Client: Which surface of the Rheinheimera pacifica DUF6794 domain-containing protein does this 66-residue minibinder cover?

Target: MNKVSMLVLAVFLSISMQAFGNAEDKSEEKLPQTLEQAVDRIVSNLKEDDKSTVKNTPFNNLIQYHHGWGTGIRNSFGLWGRNKELTVSICGPDECHPDDASMEIIYGVWNKLNGNDTRYKPNTEQP

Starting binder: SKIEKIILIIIAKNNMKQAKSKIAKYEKKEKQQFSFTKEDELKLKILKLIYEISKYLLIEALKMPD

Structure prediction before any mutation:
Amino acid sequence: MNKVSMLVLAVFLSISMQAFGNAEDKSEEKLPQTLEQAVDRIVSNLKEDDKSTVKNTPFNNLIQYHHGWGTGIRNSFGLWGRNKELTVSICGPDECHPDDASMEIIYGVWNKLNGNDTRYKPNTEQP
Amino acid sequence: SKIEKIILIIIAKNNMKQAKSKIAKYEKKEKQQFSFTKEDELKLKILKLIYEISKYLLIEALKMPD
């Protein structure tokens, strides 16, 4: 590769780094305001391996995600008060604790991956 | 020329430094449960590619005559 071509490529990569930073800033989307929007955003963004893991998790075991995945959802979707519209969509006008709201989102993702209605709850008392 | 060699080294090193910083950010996010999106995966791949090409350019620049 000649030196003119190397210099052009180096400058192109420098420009690409700046464009990468700008696109990263614009990729911060408006927070979802409904349960369905939150669920759809997560499903559209999950990697295929993660979709498989969540889909194949038994419903009664989804609580295992409360501290890891659930914490990320609570913080990133503004469930600590910043996004009251989402909380109202999930829990109604009386709202609910962010812990419960995030679990409803996790249940919703599980339901969508398994072809169920967003709020479907299997009978957890089954043997 | 020496000037061209120096400019190329500076640009390549700066590109590597910036890419490495962002790679570290994304690799840290990759460890968070179910938080690493398809978009993040693509971004990390692109950053690693920029880093490797810049490293190649640095190595070639160091071979250039003064």
């Amino acid at each position: 590769m000649n030196k003119v071509s190397m210099l052009v490529l180096a400058v192109f990569l420098s420009i690409s780094m700046q464009a990468f930073g700008n696109a990263e800033d614009k990729s911060e989307e408006k927070l979802p305001q409904t349960l369905e929007q939150a669920v759809d955003r997560i499903v559209s963004n999950l990697k295929e391996d993660d979709k498989s893991t969540v889909k194949n998790t038994p419903f009664n075991n989804l609580i295992q995600y409360h501290h890891g995945w659930g914490t990320g959802i609570r913080n990133s979707f503004g469930l600590w008060g910043r996004n009251k519209e989402l909380t109202v969509s999930i829990c109604g006008p009386d709202e609910c604790h962010p812990d419960d709201a995030s679990m409803e989102i996790i249940y919703g993702v599980w339901n969508k991956l398994n072809g169920n209605d967003t709020r479907y709850k299997p009978n957890t008392e089954q043997p | 020329s020496k000037i061209e060699k120096i400019i190329l080294i500076i640009i390549a090193k700066n590109n590597m430094k910036q890419a490495k910083s962002k790679i570290a950010k994304y690799e840290k996010k990759e460890k968070q449960q179910f938080s690493f999106t398809k978009e993040d995966e693509l971004k990390l791949k692109i950053l690693k590619l920029i880093y490797e090409i810049s490293k190649y350019l640095l190595i070639e620049a160091l071979k250039m005559p003064d």

Consultant: Its two helices lie along the target's largely hydrophobic stretch from M6 to F20, with charged E24 just beyond. The connecting loop reaches a patch around the target's V54, Y65 and W69. All structures and binding effects here are computed predictions, not experimental findings.

Client: Any binding benefit from the first step, L47F with S54K?

Consultant: None; it's a large predicted liability, and no reliable binding arrangement emerges. Beforehand, L47 rests against the target's M17 and F20, while S54 grazes its L13. Extra bulk or charge may suit this greasy surface poorly.

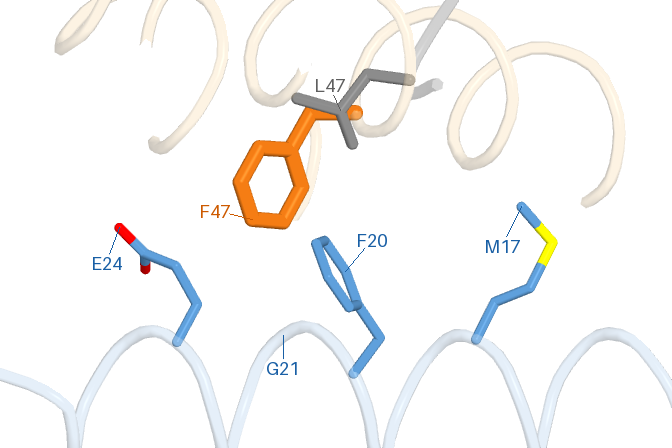
L47F near target M17 and F20, with the old side chain gray, the new one orange and target residues blue. Each close-up shows one of several predicted models, with close polar atoms joined by dashes; the text counts only contacts that most of the models share.

Client: F34Y with L57R: keep or toss?

Consultant: Toss; predicted binding worsens sharply, and the binder cannot be placed with confidence. F34 occupies the target's V54, Y65 and W69 patch, and L57 covers its M6, L9 and A10. Burying arginine's charge is a plausible cost, though tyrosine could contribute.

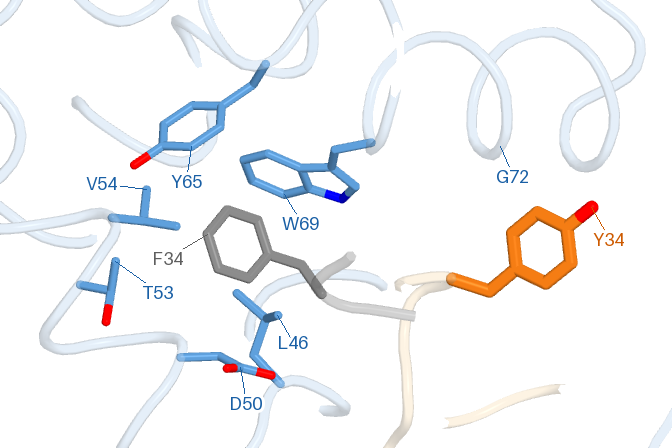
F34Y overlaid on the earlier pose, near target V54, Y65 and W69.

Client: Do L8V and I11K strengthen the binder's hold?

Consultant: No, modelled binding stays roughly level, so the parent sequence stands. These first-helix positions retain the target's M6 and A10 and add its L7 and V11, without evident benefit.

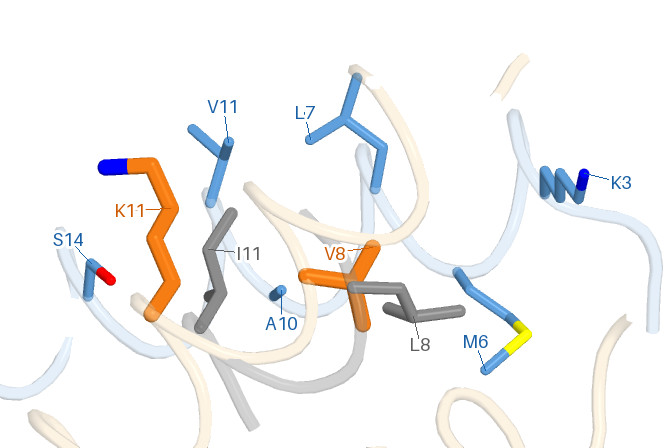
L8V and I11K near target M6, L7, A10 and V11.

Client: Tell me whether binding rises after F34L and I53L.

Consultant: Yes, it's predicted to rise, and both mutations enter the parent sequence. L34 retains the loop's patch except for target T53, while L53 keeps target L13 but leaves L9. Elsewhere, the binder's Y56 and E60 engage target M1. The binder may settle better overall, but neither mutation can be credited alone.

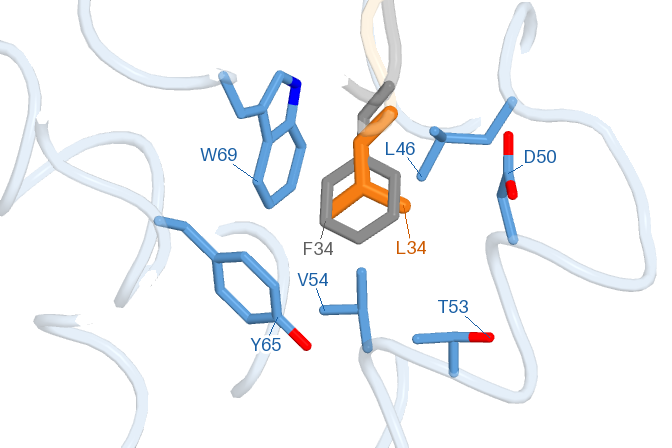
F34L near target D50, V54, Y65 and W69.

Client: Any benefit from L34G with L47E?

Consultant: None; expected binding falls steeply, with no dependable fit. Glycine removes the side chain lying against the target's Y65 and W69, and glutamate brings charge to its M17 and F20. Both probably sacrifice hydrophobic contact.

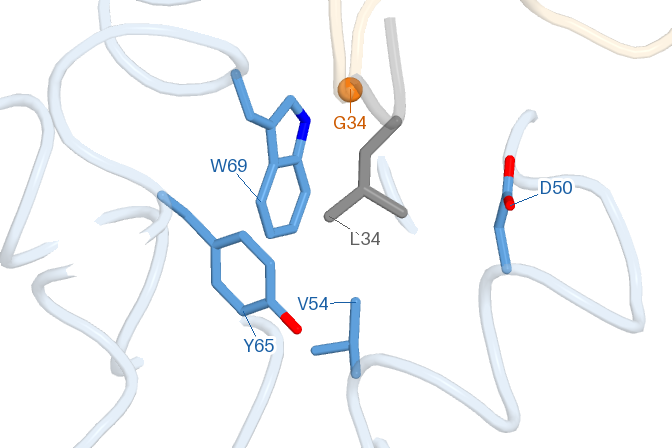
L34G overlaid on the earlier pose, near target V54, Y65 and W69.

Client: Keep or toss K38S with S54M?

Consultant: Toss; predicted binding is far worse. Serine still hydrogen-bonds to target N45, but loses lysine's salt bridge to target E48 and its contact with L46 and K47. M54 presses against target L13 while the binder's N15 leaves it, which suggests crowding.

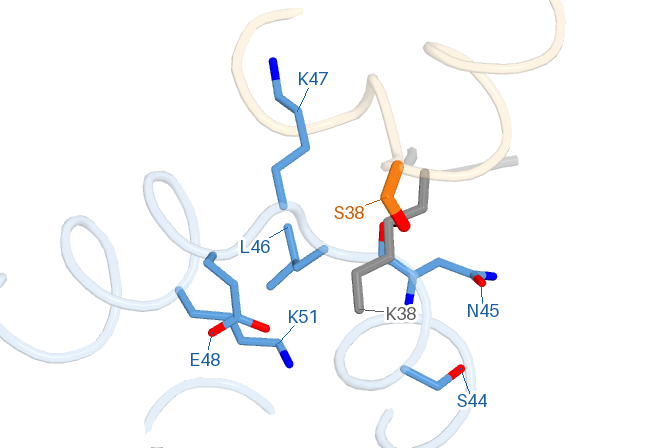
K38S near target N45, K47 and E48.

Client: Do N15R and K25Y tighten the hold?

Consultant: No, modelled binding gets much weaker. R15 keeps asparagine's partners, but Y25 trades a salt bridge with target E24 for contact with target S27. The binder's Y26 also loses its hydrogen bond to that glutamate, so weakened polar pairing may be responsible.

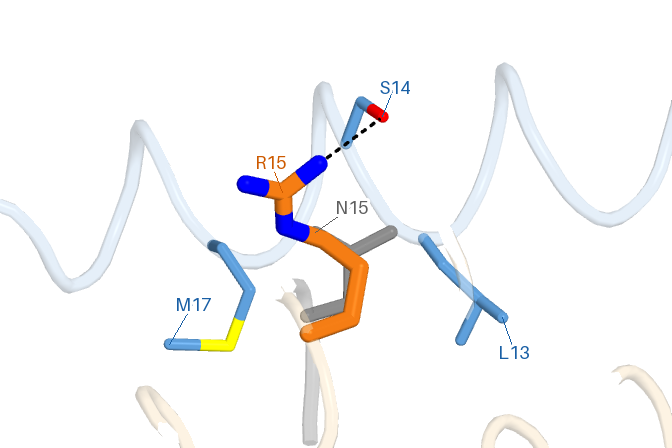
N15R near target L13, S14 and M17, with the old binder overlaid on the new pose.

Client: Does binding rise after K22L and L34I?

Consultant: No, it's predicted to fall sharply. K22 lays its hydrocarbon stem against the target's M17 and F20 and pairs its charge with E24; leucine merely touches that glutamate. A new salt bridge from the binder's K43 apparently cannot compensate. I34 keeps leucine's partners, although its different branching could matter.

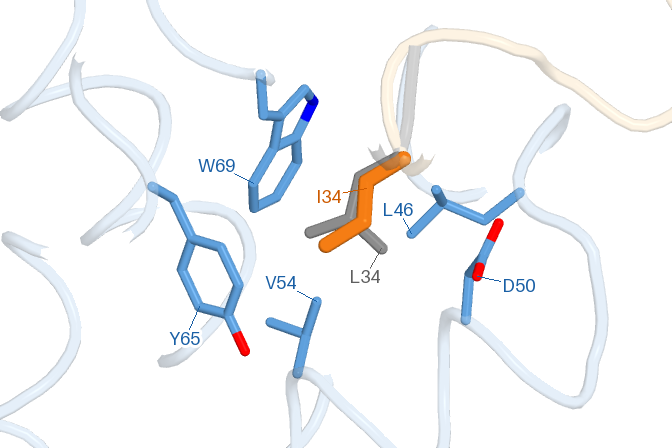
L34I near target V54, Y65 and W69.

Client: Any benefit from I50M with M64E?

Consultant: None; predicted binding is worse. M50 still meets the target's S16 and M17. Near the binder's tail, E64 stays against target K3 but loses M6, and the binder's E4 loses its salt bridge to that lysine. Those losses may explain the decline.

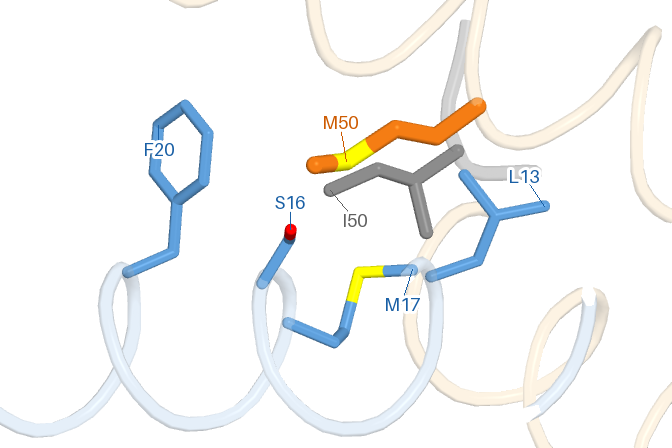
I50M near target S16 and M17.

Client: K25P with F36V: keep or toss?

Consultant: Toss; computed binding worsens greatly, leaving no trustworthy placement. Proline removes a salt bridge to target E24 and probably disrupts the first helix. F36 only skims the target's K47 and D50, though it might support the loop's shape.

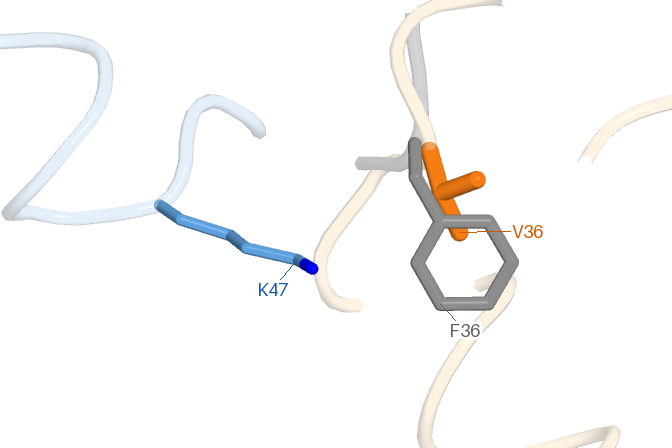
F36V near target K47.

Client: Do E4Q and S54Y strengthen the hold?

Consultant: No, it's predicted to weaken greatly. Neutral Q4 gives up the salt bridge to target K3. Y54 gains hydrogen bonds to the target's backbone at L13 and S14, yet the binder's N15 loses both those partners. As with methionine, a larger residue at 54 may displace its neighbours.

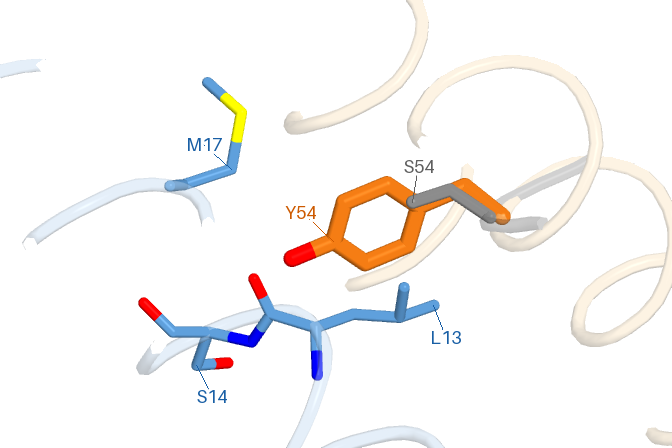
S54Y near target L13, S14 and M17.

Client: Tell me whether binding rises after Y26E and E39D.

Consultant: No, modelled binding drops steeply. Y26 leans on the target's F20 and hydrogen-bonds to its E24; glutamate loses both interactions and probably repels that negative charge. D39 loses only a glancing contact with target S27.

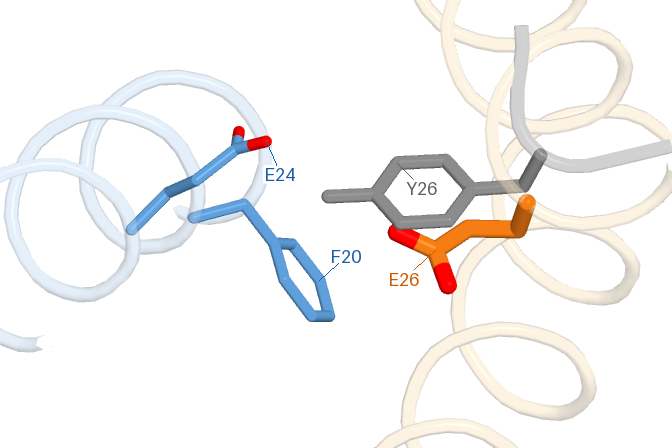
Y26E near target F20 and E24.

Client: Any benefit from Q33P with L53F?

Consultant: Yes, a predicted benefit, and this step updates the parent sequence. P33 leaves target Y65 and just brushes W69, F53 stays on target L13, and the binder's L34 adds target T53. Proline may steady the loop and phenylalanine may cover the hydrophobic surface better, but their effects aren't separated.

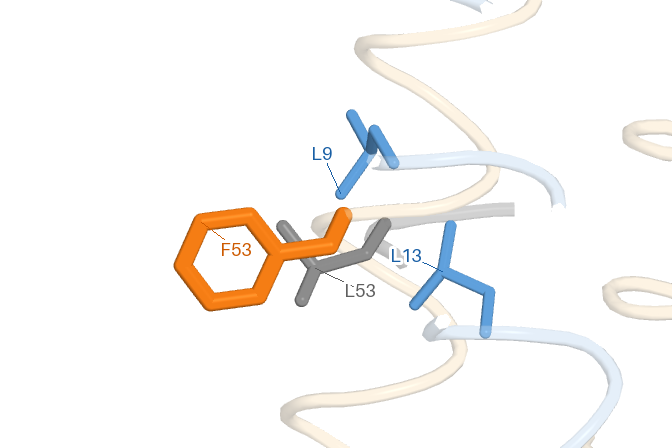
L53F near target L9 and L13.

Client: Keep or toss S35L with Y56F?

Consultant: Either; predicted binding is about the same, and the parent sequence stays. L35 settles against target W69 and F56 retains target M1. Contacts lost elsewhere, with the target's T53 and M17, may offset the addition.

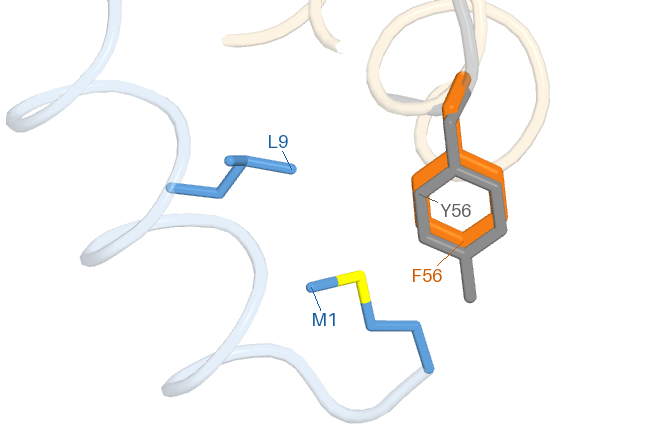
Y56F near target M1 and L9.

Client: Do N15G and L34K improve the grip?

Consultant: No, expected binding is much weaker. Glycine abandons the target's L13 and S14 and may loosen the helix. K34 still reaches the target's D50, V54, Y65 and W69, but forms no salt bridge, so its charge is probably poorly accommodated.

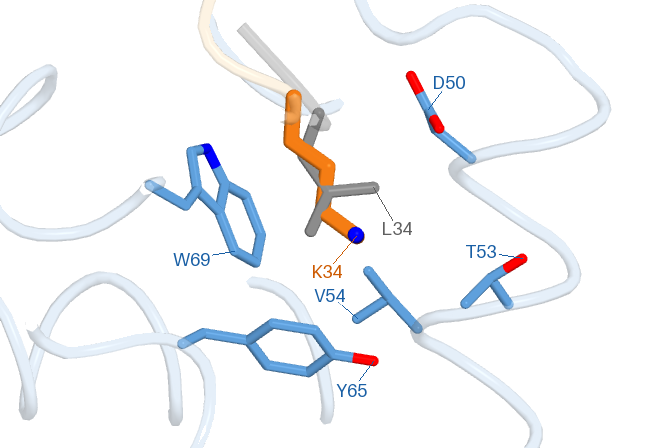
L34K near target D50, V54, Y65 and W69.

Client: Does binding rise after L34F and T37S?

Consultant: No, the prediction is a large fall. F34 keeps the same patch and S37 still meets target N45, so their own contacts don't explain it. The cost may be indirect, since the binder's K38 loses target L46 and the salt bridge to target E48.

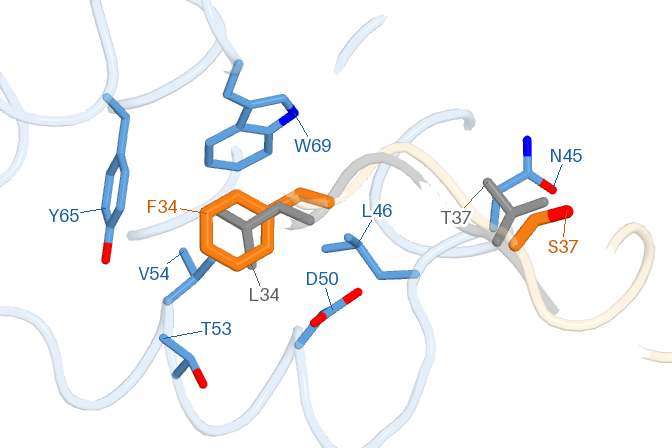
L34F and T37S near target N45, V54, Y65 and W69.

Client: Which design comes out best overall?

Consultant: The one carrying Q33P, F34L and I53F, the last reached by way of leucine. It is predicted to bind better than the start, with a confidently modelled interface.

Final binder: SKIEKIILIIIAKNNMKQAKSKIAKYEKKEKQPLSFTKEDELKLKILKLIYEFSKYLLIEALKMPD

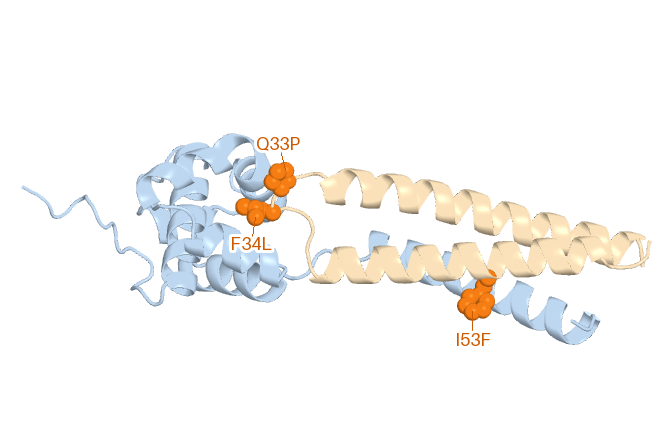
The final complex, with the target pale blue, the binder pale orange and side chains that differ from the start as orange spheres.

Client: What does this target want from a binder?

Consultant: Mutations come in pairs here, so individual preferences are inferences. The predictions favor hydrophobic side chains at binder positions 47, 50, 53 and 57 along the target's M6 to F20 stretch. In the loop, they favor proline at 33 beside leucine at 34, which faces the target's V54, Y65 and W69.

Around that core, they favor matched polar partners: binder K22, K25 and Y26 for target E24, binder K38 for target E48, binder N15 for target S14, and binder E4 for target K3. Position 54 seems best left small. They argue against charge at 34, 47 or 57, an acid at 26, and glycine or proline in the first helix's contact face.